Target, a response regulator receiver domain-containing protein from Faunimonas pinastri: MMAAVDMVEDMGYRVLEAPNAGKALSHLSDGQTIDILLTDVNLPDLRGPELAARAREMHPGLPVVFATGYPMSVPPELADAPTAVVNKPYWEEDLRKALETVSAR

Starting nanobody: QVQLQESGGGLVQAGSSLRLACAATGSTSTIEYMGWYRQAPGKQRGMVAIIDSGGRTNYADSVKGRFTISRDNAKNTVYLQMNSLKPEDTATYYCHAAKLIPEPNIQILLTYWGQGTQVTVSS

Predicted starting complex, target first:
């Protein structure tokens, strides 16, 4: 199975990688245009939902896609913008559909 | 597609009450959350109250005890009863809906907003 970065690049996205929430937040604060946050739920330094909430403080309305190995509901704190949950293991088309649907106007 | 239409805003004196209503039309069968957000000039839009399909509510601290959200699932309508209004409650109030789209192996939550209704509370 292809790594997530490779899948997303093959779909035509420009990817900024982050190994943890701290690096992801650094990218979000750099003034770069960020269109979608794709995150695991379990990160070394922060939970994915907490990262998403912080990201939306900086970028209101930012679409978020969670990749998770366990069942997850979108918490009410994250219901203010498009959000998707993709269950692991997933195929490229699962991830593509999530990304395309949350970023559609 | 979901369309949201707010009603019930207006100008009132401090201490008064208002009731906002918002009707959802279109593809409404999987709306999981409905709620109200507000935005005052120069501020970001913030959550006021949210209610899920099972009736569980969440309120901003600034409105707890004064505002009550309720939902009529048969009519796809959400209401906000606003009591003991303060000048600080002055804002454009936006109806919000979040629709859950179940797919094999993914869950997608899409969000929809109304056009907004003005609430002005004079001292």
């Amino acid at each position: 199975m292809m790594a997530a970065v490779d899948m997303v690049e093959d779909m035509g996205y420009r990817v900024l990688e982050a190994p943890n929430a701290g690096k992801a937040l650094s990218h979000l604060s750099d003034g770069q245009t960020i269109d979608i946050l794709l995150t695991d739920v379990n990160l070394p330094d922060l939970r994915g939902p907490e990262l998403a909430a912080r990201a939306r403080e900086m970028h209101p309305g930012l679409p978020v896609v969670f990749a998770t190995g366990y069942p997850m509901s979108v918490p009410p704190e994250l219901a203010d913008a498009p959000t998707a949950v993709v269950n692991k293991p997933y195929w490229e088309e699962d991830l593509r559909k999530a990304l395309e649907t949350v970023s559609a106007r | 597609q979901v369309q949201l239409q707010e009603s019930g805003g207006g100008l009132v004196q401090a201490g008064s009450s208002l009731r906002l209503a918002c009707a959802a039309t279109g593809s409404t069968s999987t709306i999981e959350y409905m709620g109200w957000y507000r935005q005052a000039p120069g501020k970001q839009r913030g959550m006021v109250a949210i209610i899920d399909s099972g009736g569980r509510t969440n309120y901003a601290d600034s409105v707890k005890g004064r505002f009550t959200i309720s939902r009529d699932n048969a009519k796809n309508t959400v209401y906000l009863q606003m009591n003991s209004l303060k000048p600080e409650d002055t804002a454009t109030y936006y109806c919000h809906a979040a629709k859950l789209i179940p797919e094999p192996n993914i869950q997608i939550l899409l969000t929809y907003w109304g056009q907004g209704t003005q609430v002005t509370v004079s001292s």

The site runs from a target loop spanning Met72 to Pro82, along a strand from Thr83 to Asn87, to a helix carrying Asp94, Lys97 and Thr101. The nanobody's CDR3 pairs with the strand through backbone hydrogen bonds and turns several side chains toward the helix. Its Tyr33, in CDR1, and framework residues Tyr37 and Trp113 meet the loop. Both chains are numbered sequentially, with no antibody numbering scheme.

All structures and binding changes here are computational predictions, not measurements. Each variant is built on and compared with the baseline, the best design up to that point.

## Variant 1: position 98

Incorporating the CDR3 mutation alanine 98 to methionine is predicted to reduce affinity. The binder's alanine only grazes target Ala79, and with methionine the model finds no reliable binding arrangement. A plausible reading is that there is too little room for a long side chain beside the target loop. Alanine stays.

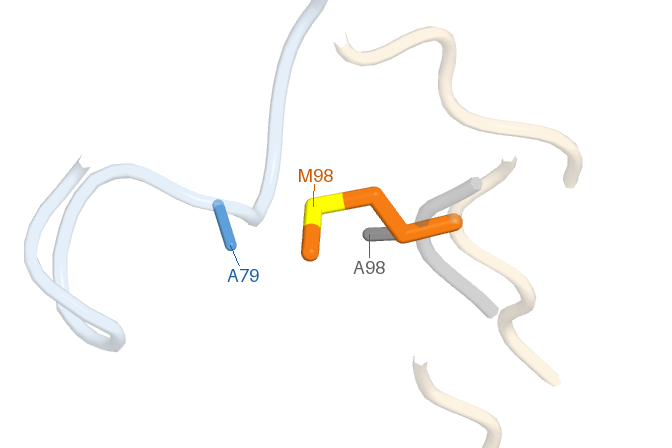
Alanine 98 to methionine near target Ala79, with the old side chain in gray, the new one in orange and target residues in blue. Each close-up shows one of several predicted models, with close polar atoms joined by dashes; the text follows the consensus of the predictions, so the two can differ.

## Variant 2: position 108

Introducing isoleucine 108 to tyrosine in CDR3 is expected to raise binding to the target. Isoleucine touches only Thr101 on the target helix, whereas tyrosine also reaches target Ala84 and Ala98. The broad ring probably covers more of the surface that these small residues leave between strand and helix. Binder Glu103 stops resting against target Lys97, and binder Leu109 loses its close fit with target Thr83, but the variant still becomes the baseline.

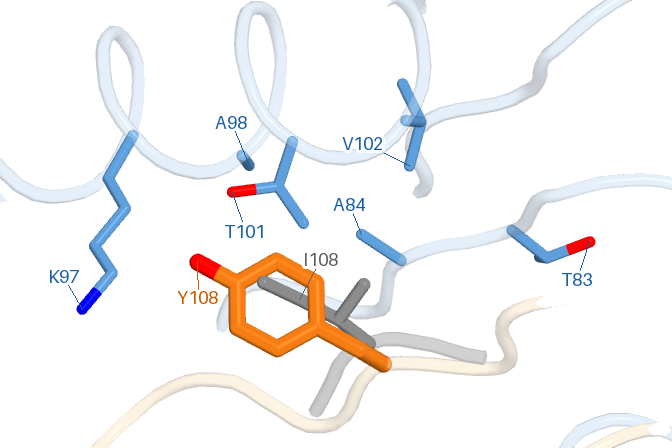
Isoleucine 108 to tyrosine among target Ala84, Lys97, Ala98 and Thr101.

## Variant 3: positions 106 and 108

With isoleucine 106 to phenylalanine and tyrosine 108 to arginine, the binder's modelled hold on the target loosens sharply. In the baseline, Ile106 sits against target Val86 and Asp94, and Tyr108 covers the neighboring patch. The variant has no dependable placement. Phenylalanine may crowd its space, and arginine brings a positive charge to a largely nonpolar surface near target Lys97. Either could be responsible, and neither is kept.

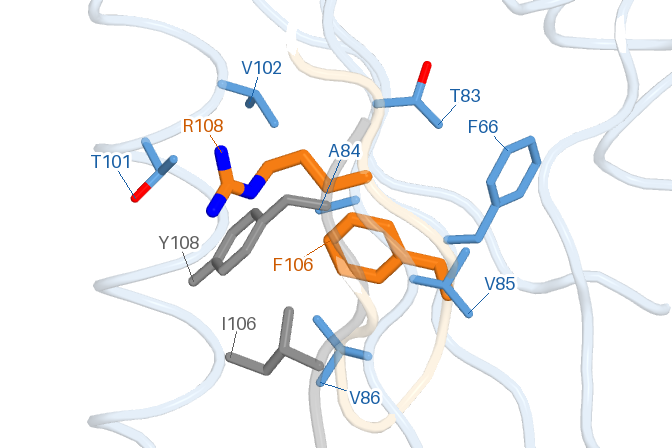
Isoleucine 106 to phenylalanine and tyrosine 108 to arginine, laid onto the baseline's pose near target Ala84, Val86 and Thr101.

## Variant 4: positions 105 and 108

The variant combining asparagine 105 to tyrosine with tyrosine 108 to valine is predicted to perform far worse against the target than the baseline. Binder Asn105 hydrogen-bonds to target Asp94 and to the backbone of target Asn87 and Pro89. A tyrosine is unlikely to reproduce that compact polar network, while valine has much less reach than the ring at 108. No convincing complex emerges to separate these effects, and both mutations are dropped.

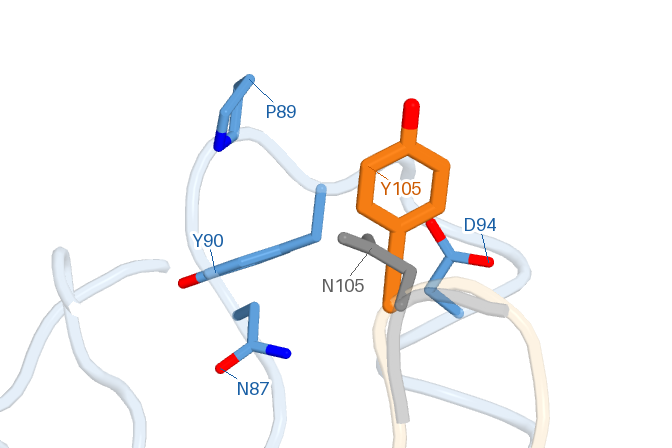
Asparagine 105 to tyrosine beside target Asn87, Pro89, Tyr90 and Asp94.

## Variant 5: positions 109 and 111

For leucine 109 to glutamine together with threonine 111 to aspartate, computed affinity is much lower than the baseline's. Binder Leu109 nestles against target Val74 and Ala79 while its backbone bonds to target Thr83, and binder Thr111 touches target Ala81. The variant's position on the target is uncertain. Glutamine would put a polar amide in a greasy spot, and aspartate could repel target Asp80, though neither explanation is tested alone. The baseline stands.

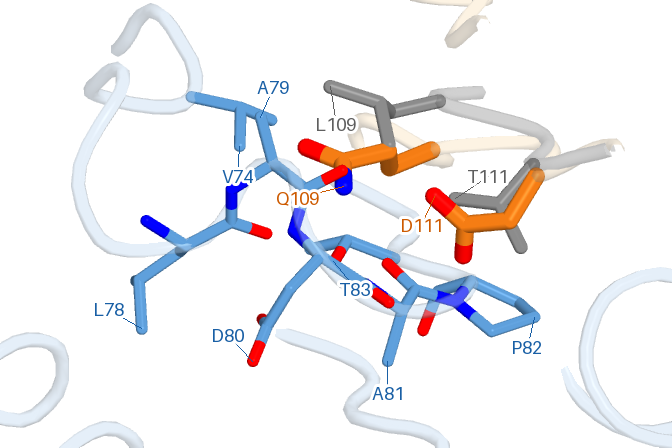
Leucine 109 to glutamine and threonine 111 to aspartate, laid onto the baseline's pose near target Val74, Ala79, Asp80 and Ala81.

## Variant 6: positions 108 and 110

Incorporating tyrosine 108 to phenylalanine and leucine 110 to glutamate is expected to reduce affinity greatly. Phenylalanine retains the ring that covers target Ala84, Ala98 and Thr101 but lacks the hydroxyl. Glutamate puts a charge where leucine only brushes target Thr101. With both changed and no trustworthy structure, the result cannot show whether the hydroxyl matters. Both are set aside.

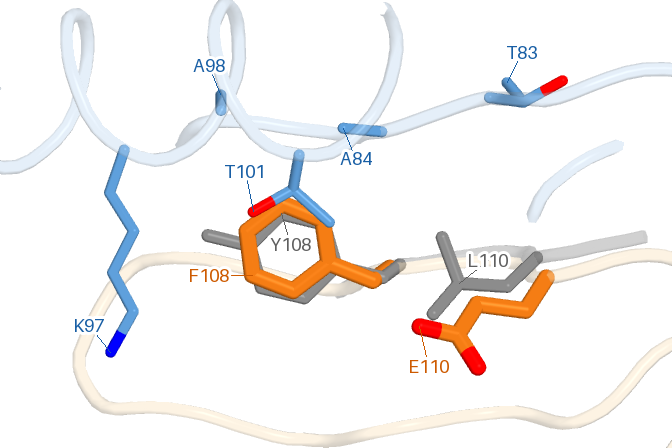
Tyrosine 108 to phenylalanine and leucine 110 to glutamate near target Ala84, Lys97, Ala98 and Thr101.

## Variant 7: positions 33 and 105

Introducing tyrosine 33 to methionine and asparagine 105 to glutamine is predicted to lower binding. Binder Tyr33 lies against target Pro76 and Ala79, and methionine trades its flat ring for a flexible chain. Glutamine keeps the amide of Asn105 but extends it by one carbon, which may misalign it with target Asn87 and Asp94. The model cannot settle on a complex, so the blame remains shared and the baseline is unchanged.

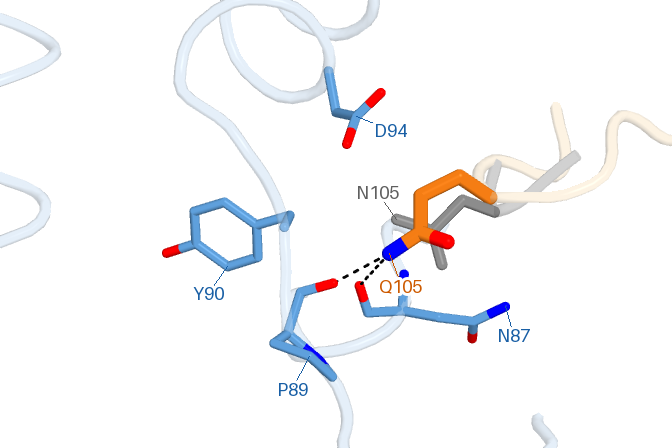
Asparagine 105 to glutamine beside target Asn87, Pro89, Tyr90 and Asp94.

## Variant 8: position 110

With leucine 110 to threonine, the binder's predicted hold on the target loosens, and its placement becomes unreliable. Leucine makes only a glancing contact with target Thr101, so the contacts do not explain the loss well. Its nonpolar bulk may help support the shape of CDR3. Leucine is retained.

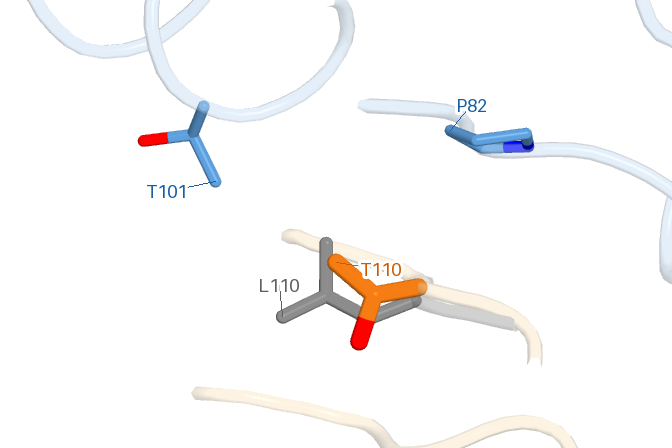
Leucine 110 to threonine near target Pro82 and Thr101.

## Variant 9: positions 98 and 111

Against the target, the variant with alanine 98 to tryptophan and threonine 111 to tyrosine performs far worse than the baseline in the model. Two large rings replace small residues beside target Ala79 and Ala81, and no credible binding arrangement results. Crowding would fit the earlier methionine result at binder position 98, but the tyrosine may contribute too. Neither is carried forward.

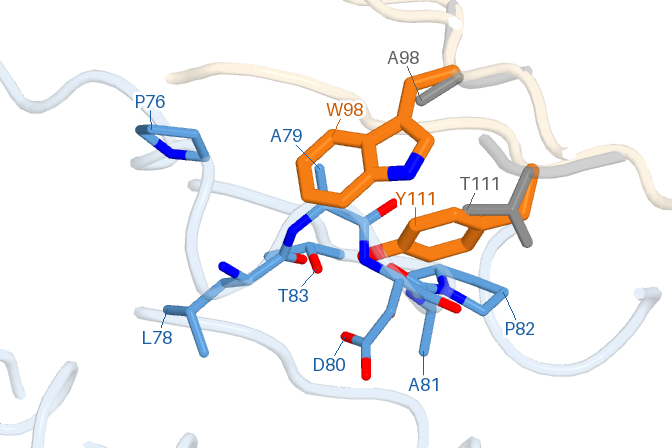
Alanine 98 to tryptophan and threonine 111 to tyrosine, laid onto the baseline's pose near target Ala79, Asp80, Ala81 and Pro82.

## Variant 10: position 109

For leucine 109 to tyrosine, predicted affinity falls far below the baseline's, and the model no longer places the binder with confidence. Leucine fits against target Val74 and Ala79 just where its backbone pairs with target Thr83. A longer, rigid side chain could disturb both the fit and the pairing. Taken with the glutamine variant, this suggests a preference for a medium-sized nonpolar residue. Leucine stays.

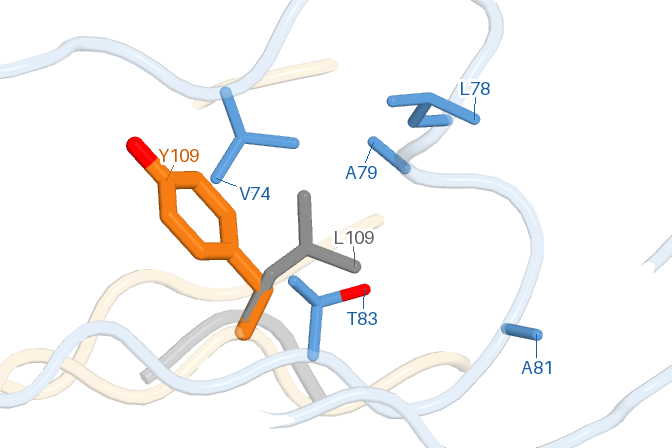
Leucine 109 to tyrosine among target Val74, Leu78, Ala79 and Thr83.

## Variant 11: position 58

Incorporating asparagine 58 to tyrosine in CDR2 is predicted to boost affinity. Asparagine has no persistent contact with the target, but tyrosine reaches target Pro76. Aromatic rings sit well against proline, and this one probably helps by extending the interface at its edge. The variant becomes the baseline.

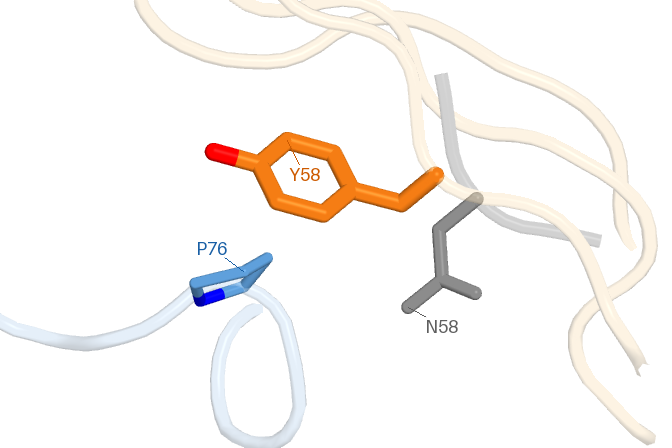
Asparagine 58 to tyrosine beside target Pro76.

## Variant 12: position 110

Introducing leucine 110 to asparagine is expected to lower binding to the target. Leucine's faint contact with target Thr101 disappears, and asparagine forms no lasting replacement. As with threonine, a smaller polar residue seems to serve less well here than the sparse contacts would suggest. The mutation is discarded.

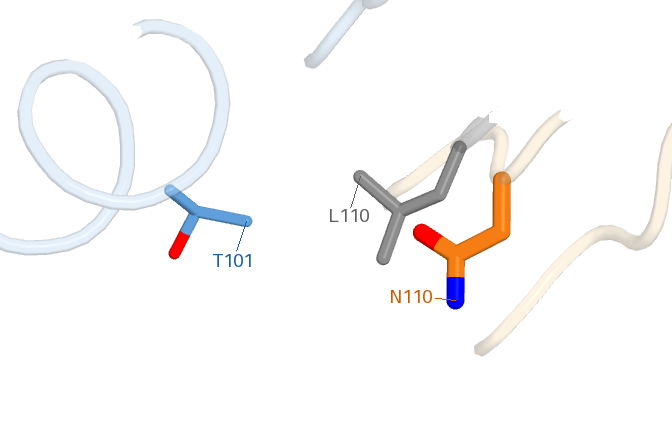
Leucine 110 to asparagine near target Thr101.

## Variant 13: positions 52, 108 and 111

With aspartate 52 to serine, tyrosine 108 to isoleucine and threonine 111 to proline, the binder's modelled hold on the target tightens. Position 52, in CDR2, has no regular target contact before or after. Isoleucine 108 keeps target Thr101 but gives up Ala84, Lys97 and Ala98. Proline 111 lies along target Asp80, Ala81 and Pro82, where threonine touched only Ala81.

Elsewhere, binder Ile50 meets target Pro76, Leu110 meets target Pro82, and Gln107 hydrogen-bonds to the backbone of target Met72, while Asn105 loses some contact with target Asn87. Proline may steady CDR3 against the loop, but no mutation can be credited individually. All three enter the baseline.

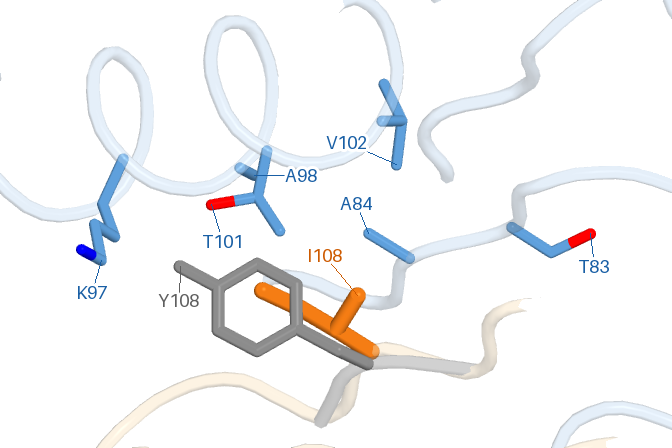
Tyrosine 108 to isoleucine among target Ala84, Lys97, Ala98 and Thr101.

## Variant 14: positions 29 and 108

The variant with serine 29 to glycine and isoleucine 108 to tyrosine is predicted to perform better against the target than the baseline. Neither residue at CDR1 position 29 makes a sustained contact. Tyrosine again adds target Ala84 and Ala98 to Thr101. Binder Asn105 regains its close fit with target Asn87, while Gln107 loses its bond to target Met72. Variant 2 makes tyrosine the likelier source of the gain, although glycine's share is unknown. Both are carried forward.

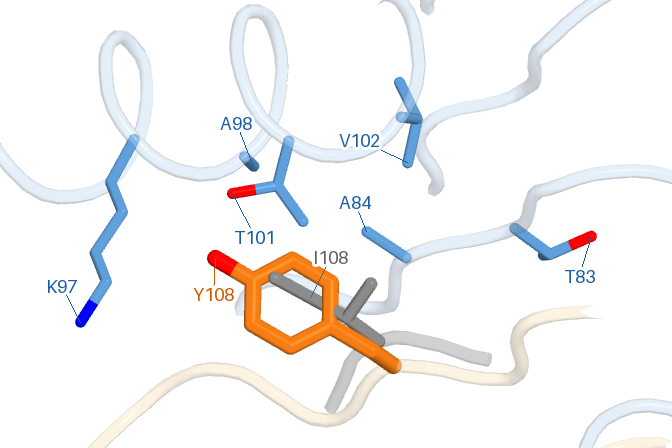
Isoleucine 108 to tyrosine near target Thr83, Ala84, Ala98 and Thr101.

## Variant 15: position 33

For tyrosine 33 to serine, computed affinity is much lower than the baseline's. Tyrosine hydrogen-bonds to the backbone of target Val74 and lies against target Pro75, Pro76 and Ala79. Serine keeps none of these contacts, presumably because it offers a hydroxyl without the ring's reach or surface. Tyrosine stays.

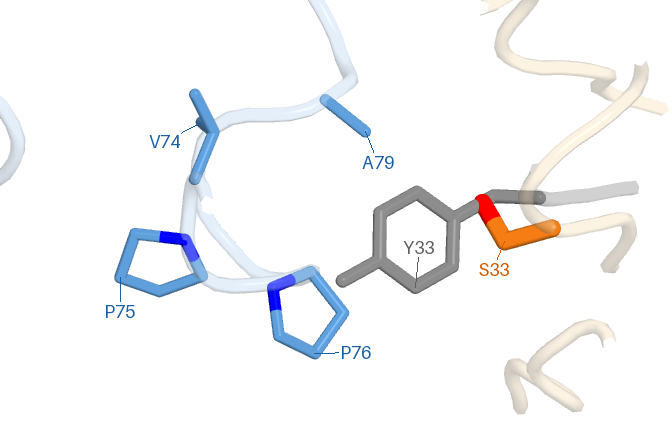
Tyrosine 33 to serine near target Val74, Pro75, Pro76 and Ala79.

## Variant 16: position 50

Incorporating isoleucine 50 to leucine in CDR2 is not expected to alter affinity appreciably. Both residues touch target Pro76, suggesting that this contact tolerates either branching pattern. Binder Asn105 fits less closely against target Asn87, with no evident overall cost. The baseline keeps isoleucine.

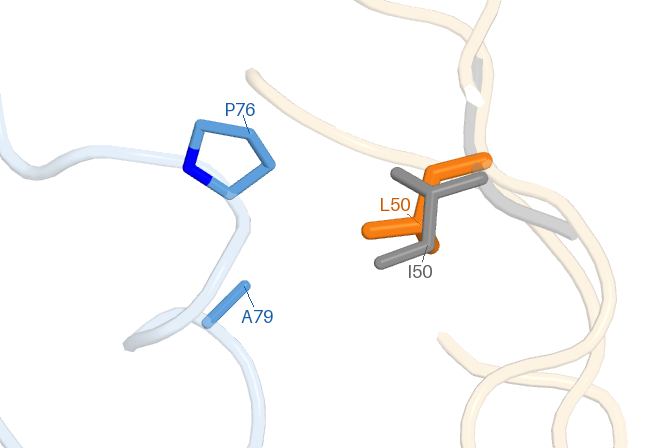
Isoleucine 50 to leucine near target Pro76 and Ala79.

## The resulting design

The best design is variant 14: QVQLQESGGGLVQAGSSLRLACAATGSTGTIEYMGWYRQAPGKQRGMVAIISSGGRTYYADSVKGRFTISRDNAKNTVYLQMNSLKPEDTATYYCHAAKLIPEPNIQYLLPYWGQGTQVTVSS

It differs from the start by Gly29, Ser52, Tyr58, Tyr108 and Pro111. It is predicted to bind far better, and its interface is modelled with confidence.

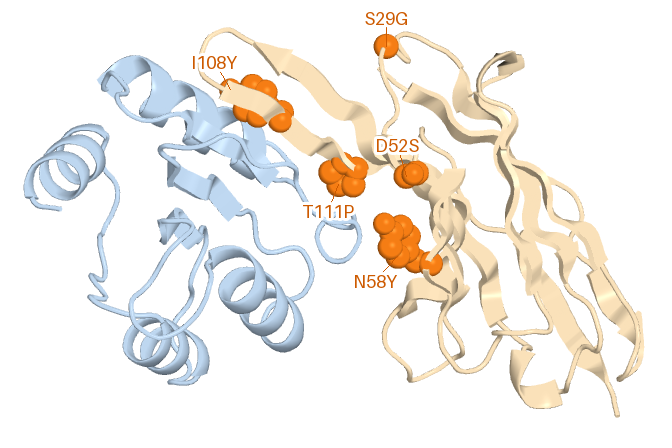
The whole final complex, with the target in pale blue, the binder in pale orange and side chains that differ from the start as orange spheres.

## What this target wants

The predictions favor a CDR3 whose backbone at 105, 107 and 109 pairs with target Asn87, Val85 and Thr83, and aromatic cover on either side of that strand. Binder Tyr108 spans the small residues between strand and helix, while Tyr33 and Tyr58 engage the loop around target Pro76. Each tyrosine is supported by a single-mutation comparison.

They also favor leucine at binder positions 109 and 110, a small residue at 98, and either isoleucine or leucine at 50. Asn105 provides a compact amide beside target Asp94, Ile106 covers target Val86, and Pro111 follows the loop, though these positions are changed only in combinations. Binder Glu103 keeps a salt bridge to target Lys97, and Tyr37, His96 and Trp113 meet target Ala79 or Asp80, all without being varied.

The changes to avoid, on these predictions, are added bulk at binder positions 98 or 109, small polar residues at 110, and loss of the ring at 33. Charges at 108, 110 or 111 appear only in paired mutations that fare much worse, which warrants caution without establishing the cause.